The starting design is a 94-residue helical minibinder that lays its third and fourth helices against a mostly helical patch of its target, a bacterial polymerase beta nucleotidyltransferase domain-containing protein. All structures and outcomes here are computed rather than measured, and could be mistaken.

Target sequence: MKDLISFFRRRRKIAAVYLFGSTATGRDHRGSDLDLAIVSKKRLSESERLALETELSSLLQRDVDLIVFGQATPLLQHQILKYGRLICENDPEERIRQEVQARTEYLDTRYLFREIPG

Starting binder: MKESKEELKEVIKEIIEELRKDSDDEDDYELDIFLEELDNNFPLFTEKEFRKFIEYLLEIYDDLKEEGQSKKDIKLILKDFIEDFIERIKKRKQ

Here is the predicted structure of the unmutated complex.
């Protein structure tokens, strides 16, 4: 855990990191992936995401499943915010901004408004 | 049913008062500025936009409390939500 936090604190483009999935709930088993969501100030390409995931797996000697929070679906974002745990925060303002966007988009999918009349 | 903009403003004031009551700190000044910004921008909202705004605000607030978020984080998240919503209304209404 300390190595994970130190790794991310050196990366200014990463505004925050959430731990989610079975590890966040304390119900993981041997062989479970470590589920991480990063809040990135810039979009990451698939190759950039994979490279980071591979580097983390090597650092932790454990399979890592890495997602980019701002590029995930609203349902997954909602699950991360509700059941996940914030473990690192380099840029509180950017984290809050993306969190507000995610919470709003999730409510949009539930509220079923198609337009706002002018 | 005629839920007025005044009734919706009262819901917002109640949330802000709840946040202020539990605060140990001078962030009350920011909450007052916050209420003033809302009052200044309420004329831009349609009734449908007010209803959506209040429902989202209440759901976000309830979620944040259920998640056990600190009062400081709750204030920051709600502030950002309200400012973002107001900016959307300004851009789309014009």
């Amino acid at each position: 855990m300390k190595d994970l936090i130190s790794f991310f604190r050196r990366r200014r483009k990463i505004a925050a990191v959430y731990l989610f999935g079975s590890t966040a709930t304390g119900r993981d088993h041997r062989g479970s992936d470590l589920d991480l969501a990063i809040v990135s100030k810039k979009r990451l390409s698939e190759s950039e995401r994979l490279a980071l995931e591979t580097e983390l797996s090597s650092l932790l000697q454990r399979d890592v499943d890495l997602i980019v929070f701002g590029q995930a679906t609203p349902l997954l974002q909602h699950q991360i915010l509700k059941y996940g745990r914030l473990i690192c925060e380099n840029d509180p303002e950017e984290r809050i901004r993306q969190e507000v966007q995610a919470r709003t988009e999730y409510l949009d999918t539930r509220y079923l408004f198609r337009e706002i009349p002018g | 049913m005629k839920e007025s903009k005044e009734e919706l403003k009262e819901v917002i004031k109640e949330i802000i008062e709840e946040l202020r009551k539990d605060s140990d700190d001078e962030d009350d000044y920011e909450l007052d500025i916050f209420l003033e910004e809302l009052d200044n921008n309420f004329p831009l909202f349609t009734e449908k936009e007010f209803r959506k705004f209040i429902e989202y605000l209440l759901e976000i607030y309830d979620d944040l409390k259920e998640e056990g978020q600190s009062k400081k984080d709750i204030k920051l998240i709600l502030k950002d939500f309200i400012e973002d919503f107001i900016e959307r209304i300004k851009k789309r209404k014009q």

On binder helix 3, Tyr56 nestles among target Thr104, Leu107, Asp108 and Tyr111, while Ile60 and Leu64 lean on target Arg103. On helix 4, Leu76, Ile77 and Asp80 gather around target Ile96. Salt bridges flank these contacts.

Is p.Lys48Leu/p.Lys93Gln predicted to be better than the start, worse or tied?

Result: A predicted tie. Binder Lys48 only grazes target Phe113 and Glu115, and leucine finds no lasting partner. Position 93 stays off the target either way, so there seems little to lose. The start remains the current lead.

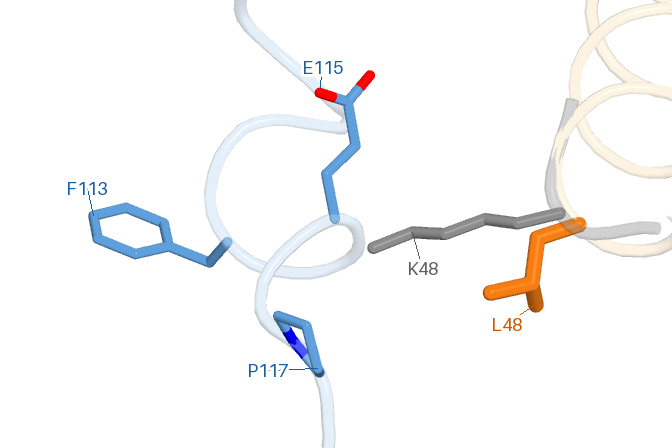
The p.Lys48Leu swap, old side chain gray and new orange, with target Phe113, Glu115 and Pro117 in blue. Only one of the repeated predictions is pictured each time, with dashes for its possible hydrogen bonds; a bond that most other predictions lack is treated as absent in the text.

Would one expect p.Leu64His/p.Glu66Tyr/p.Asp73Gln/p.Lys93Ser to bind less well than the current lead?

Result: Yes, far weaker binding is expected. The variant cannot be placed reliably. It removes the binder acids that pair with target Lys82 and Arg95, along with the leucine against target Arg103. Any of these losses could contribute.

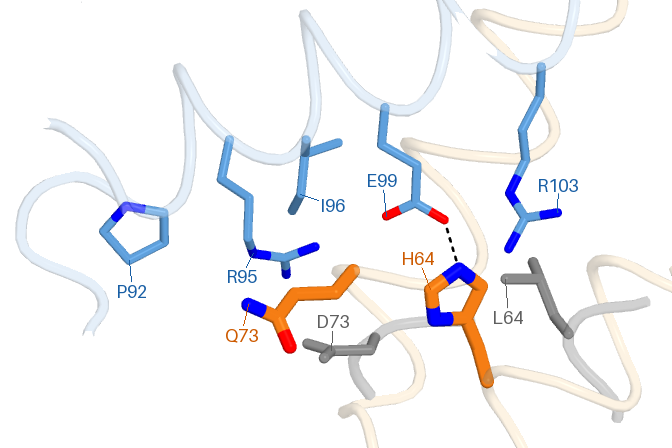
The p.Leu64His/p.Asp73Gln swaps with target Arg95, Glu99 and Arg103.

Is p.Glu49Leu/p.Glu67Val predicted to be the better binder?

Result: No, it is predicted to be far worse. Binder Leu49 gains contact with target Leu112, but Val67 gives up glutamate's salt bridge to target Arg103 and its contact with target Lys82. The binder shifts, and its Tyr56 leaves target Asp108 and Tyr111. The lost bridge may help hold the helix in register.

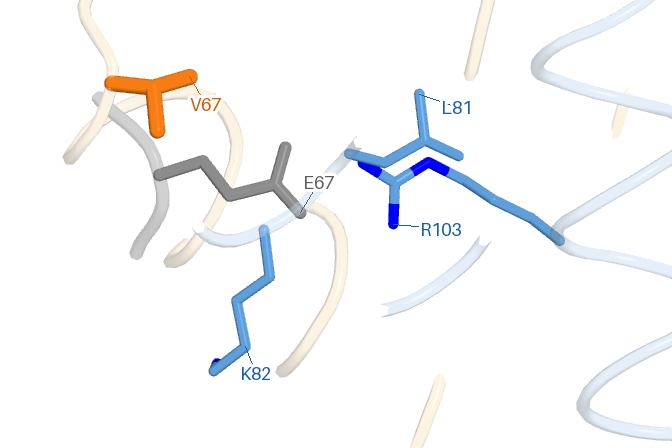
The p.Glu67Val swap with target Leu81, Lys82 and Arg103.

Better, worse or tie: what is the prediction for p.Lys48Arg/p.Lys52Leu/p.Asp80Pro/p.Phe81Trp?

Result: Far worse predicted binding, with no dependable placement. Binder Leu52 cannot keep lysine's salt bridge to target Asp108. Proline may distort helix 4 where Asp80 meets target Ile96 and Val100, and tryptophan adds bulk next door. No single swap can be blamed.

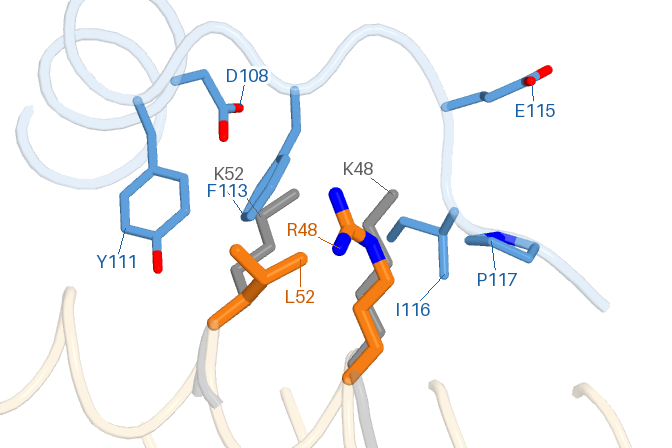
The p.Lys48Arg/p.Lys52Leu swaps, overlaid on the earlier pose, with target Asp108, Tyr111 and Phe113.

Is p.Gln69Arg/p.Leu76Ala expected to bind less well than the current lead?

Result: No, better binding is expected, and this becomes the current lead. In the binder's loop, Gln69 only brushes target Arg103, whereas Arg69 forms a salt bridge with target Glu99. That pairing plausibly outweighs repulsion from target Arg95 and Arg103. The smaller Ala76 nearly lets go of target Ile96, and its share in the outcome is unknown.

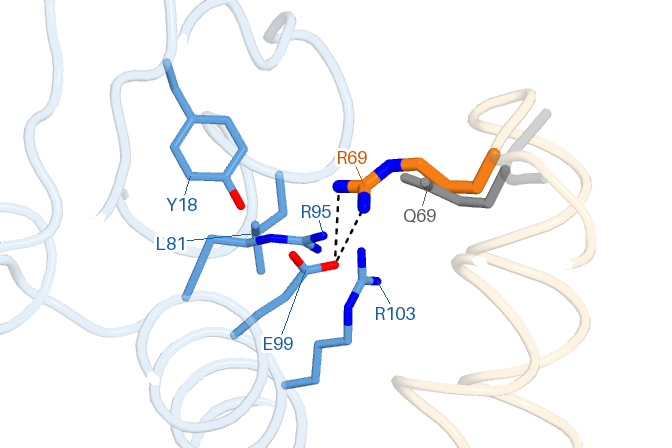
The p.Gln69Arg swap with target Arg95, Glu99 and Arg103.

Is p.Lys48Asp/p.Ile54Val/p.Glu59Gln/p.Asp84Gln predicted to be the better binder here?

Result: Yes, predicted better, and all four swaps are carried forward. Unlike the shorter aspartate, binder Gln84 reaches the target, hydrogen bonding to its Arg97 backbone and resting on its Val100. Binder Gln59 stays on target Leu107 but loses the salt bridge to target Arg110, while Asp48 and Val54 make no lasting contact. Gln84 is the likeliest contributor, though it is not isolated.

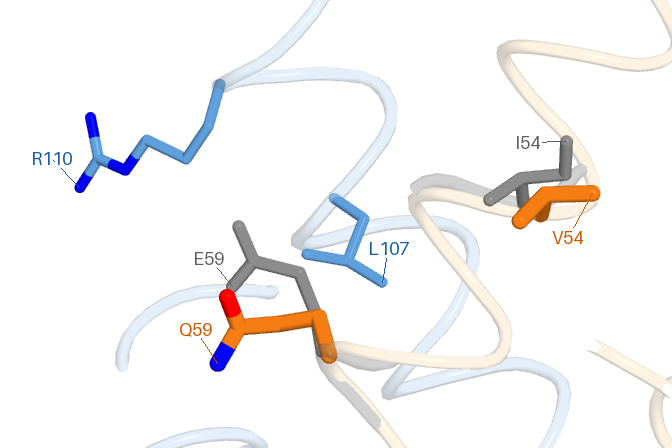
The p.Ile54Val/p.Glu59Gln swaps with target Leu107 and Arg110.

Does p.Arg69Tyr/p.Asp80Ala/p.Phe81Tyr/p.Gln84Glu come out better, worse or tied?

Result: Far worse in prediction. Binder Tyr69 trades the salt bridge with target Glu99 for a hydrogen bond, Ala80 loses target Ile96, and Glu84 loses the bond to target Arg97. Binder Glu55 also parts from target Arg114. Tyr81 extends beyond target Val100 to the target's Arg103 and Thr104, apparently without compensating.

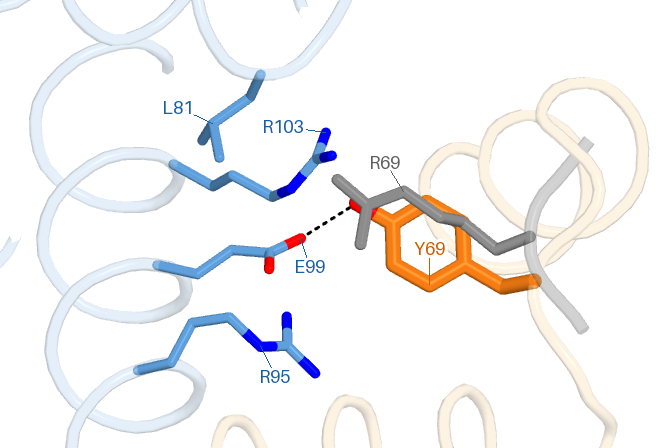
The p.Arg69Tyr swap with target Arg95, Glu99 and Arg103.

Would one expect p.Lys52Arg/p.Asp80Glu to bind less well?

Result: No, comparable binding is expected, so the current lead stays. Binder Arg52 keeps target Tyr111 but drops the salt bridge to target Asp108. The longer Glu80 retains the target's Ile96 and Val100 and adds its Arg97. These changes may cancel, or both may be minor.

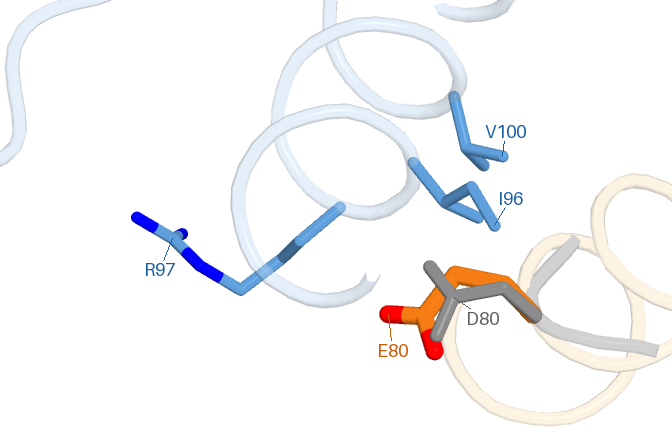
The p.Asp80Glu swap with target Ile96, Arg97 and Val100.

Is p.Ile60Leu/p.Arg88Phe predicted to improve on the current lead?

Result: No, predicted worse. Binder Leu60 touches target Arg103 and Leu107 as isoleucine does, but Phe88 loses arginine's salt bridge with target Asp108. Binder Gln84 also disengages, although Phe81 gains target Thr104. The lost polar links on helix 4 seem the likelier cause.

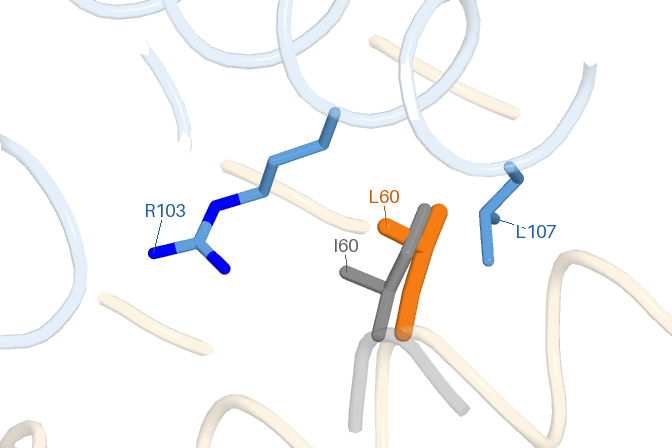
The p.Ile60Leu swap with target Arg103 and Leu107.

Which label suits p.Ala76Val/p.Ile77Val: better, worse or tie?

Result: A computed tie, and neither swap is kept. Binder Val76 takes up contact with target Ile96 as the shortened Val77 relinquishes it, so one neighbour may cover for the other. Binder Asp73 loses its salt bridge to target Arg95 without evident net cost.

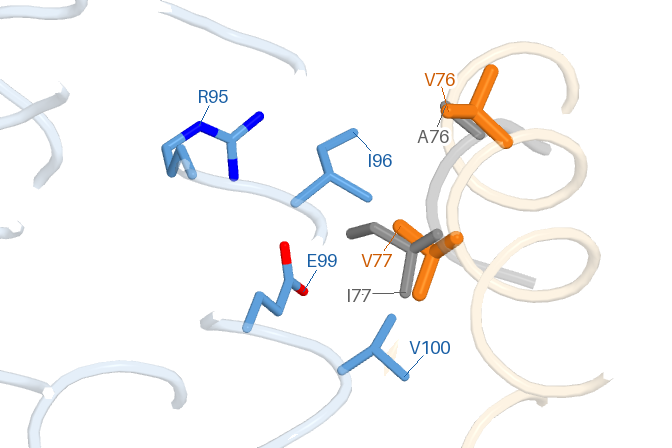
The p.Ala76Val/p.Ile77Val swaps with target Arg95, Ile96 and Glu99.

Is p.Glu66Gln/p.Phe81Leu expected to bind less well than the current lead?

Result: Yes, much weaker binding is predicted. Binder position 66 loses only a faint touch on target Lys82, and leucine at 81 still meets target Val100, so the local contacts explain little. Farther away, binder Glu55 and Arg88 lose their salt bridges and Gln84 leaves target Val100. Perhaps the phenyl ring helps position the helices.

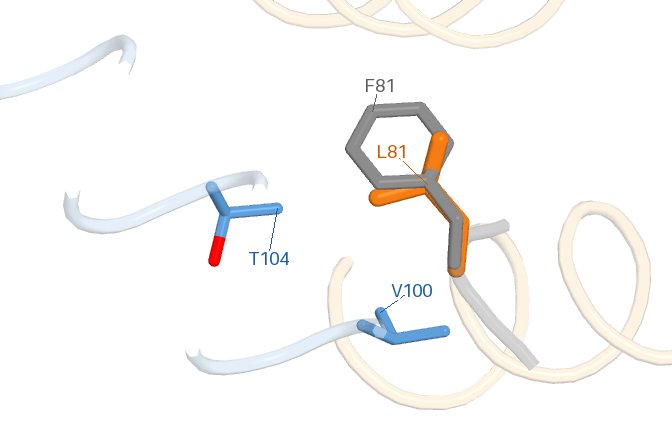
The p.Phe81Leu swap with target Val100 and Thr104.

Is p.Tyr29Glu/p.Leu44Tyr/p.Lys52Arg/p.Ile77Thr predicted to be the better binder?

Result: No, predicted far worse. Binder Thr77 only skims target Ile96 and Val100, positions 52 and 88 lose their bridges to target Asp108, and Glu55 loses target Arg114. Positions 29 and 44 on helix 2 stay off the target but might affect the binder's fold.

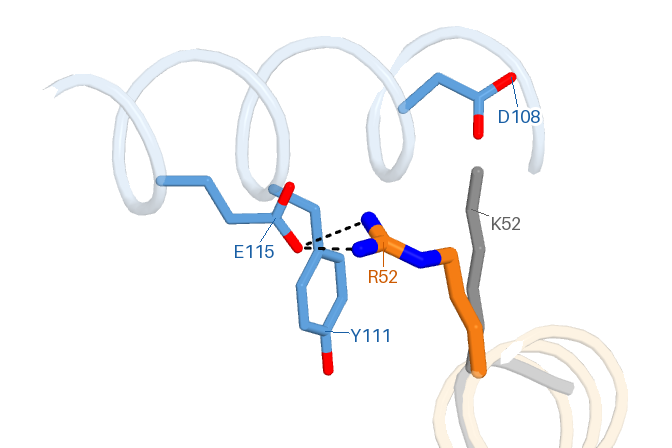
The p.Lys52Arg swap with target Asp108, Tyr111 and Glu115.

Is the call for p.Ile33Glu/p.Ile77Thr better, worse or tie?

Result: A predicted tie, leaving the current lead in place. Binder position 33 has no lasting target contact, and Thr77 again loosens the packing against target Ile96 and Glu99. That packing appears dispensable, so threonine alone probably does not explain the previous round.

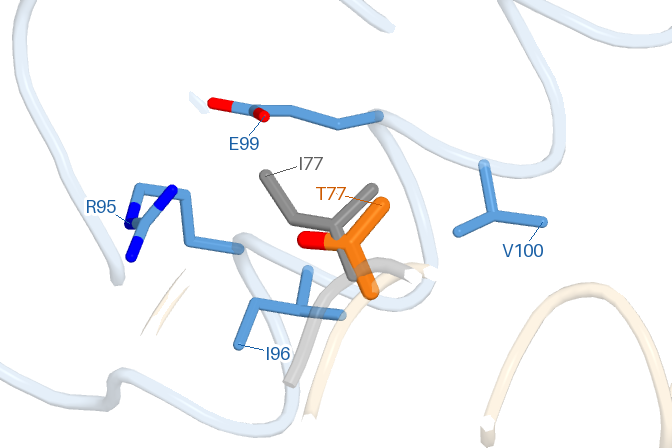
The p.Ile77Thr swap with target Ile96, Glu99 and Val100.

Would one expect p.Arg69Gln/p.Ile77Phe/p.Asp80Glu/p.Phe81Gln to bind less well?

Result: Yes, far weaker binding is expected, and no trustworthy arrangement emerges. The binder loses the charge that pairs with target Glu99 and the ring against target Val100, while Phe77 may crowd target Ile96. Glu80, seen earlier in a tie, is less suspect.

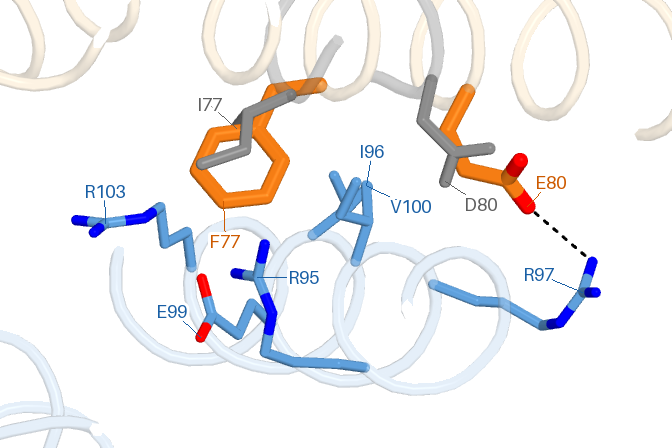
The p.Ile77Phe/p.Asp80Glu swaps with target Ile96, Glu99 and Val100.

Is p.Ile60Asn/p.Arg88Tyr predicted to bind better?

Result: No, predicted far worse. Binder Asn60 keeps target Arg103 but loses target Leu107, a hydrophobic partner ill suited to an amide. Tyr88 gives up target Asp108, and binder Gln84 and Glu55 lose their polar links. The drop exceeds that of p.Ile60Leu/p.Arg88Phe, suggesting an added cost for polarity at 60.

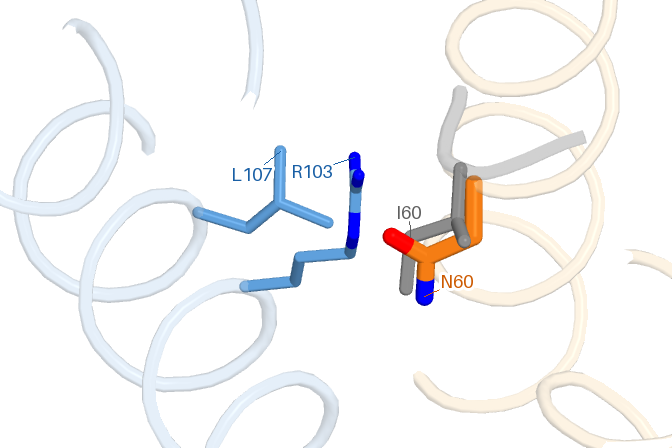
The p.Ile60Asn swap with target Arg103 and Leu107.

Better, worse or tie: where does p.Asp27Ala/p.Lys52Arg fall?

Result: A modelled tie, so the swaps are not kept. Binder loop position 27 stays off the target, and Arg52 holds neither of lysine's target partners, Asp108 and Tyr111. Those contacts from position 52 therefore seem to add little.

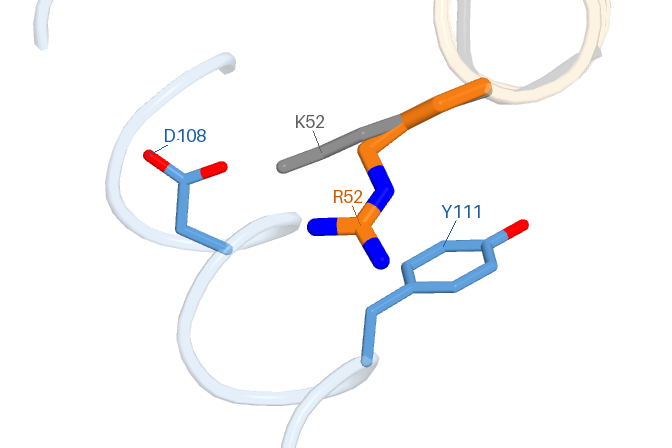
The p.Lys52Arg swap with target Asp108 and Tyr111.

The best design overall carries p.Lys48Asp/p.Ile54Val/p.Glu59Gln/p.Gln69Arg/p.Leu76Ala/p.Asp84Gln. It is predicted to bind better than the start, with a confidently modelled interface.

Final binder: MKESKEELKEVIKEIIEELRKDSDDEDDYELDIFLEELDNNFPLFTEDEFRKFVEYLLQIYDDLKEEGRSKKDIKAILKDFIEQFIERIKKRKQ

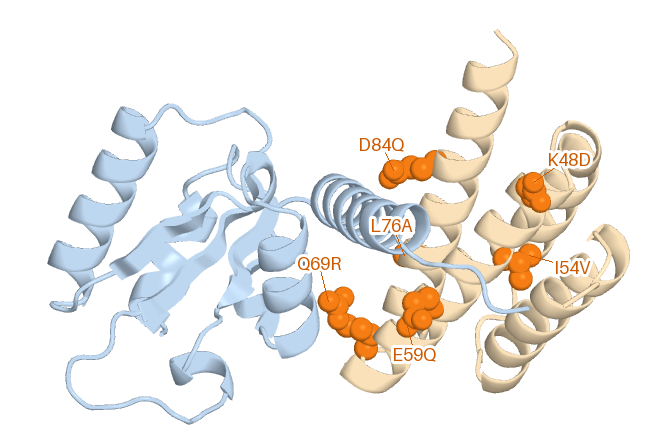
The whole final complex, target pale blue and binder pale orange, with side chains that differ from the start as orange spheres.

What does this target want from a binder?

The predictions favor a hydrophobic centre: binder Tyr56 against target Leu107 and Tyr111, an aliphatic side chain at 60 against target Leu107, and phenylalanine at 81 against target Val100. Around it they favor long polar side chains: binder Glu67 for target Arg103, Arg69 for target Glu99, Gln84 for the target's Arg97 backbone, Arg88 for target Asp108 and Glu55 for target Arg114. These are inferences, since swaps always come in groups and Glu55 and Tyr56 are never varied.

The predictions leave room for arginine at binder position 52, valine at 76, valine or threonine at 77 and glutamate at 80. They disfavor designs that replace Phe81, make position 60 polar, put proline in helix 4 or remove the charge at 67, 69 or 88.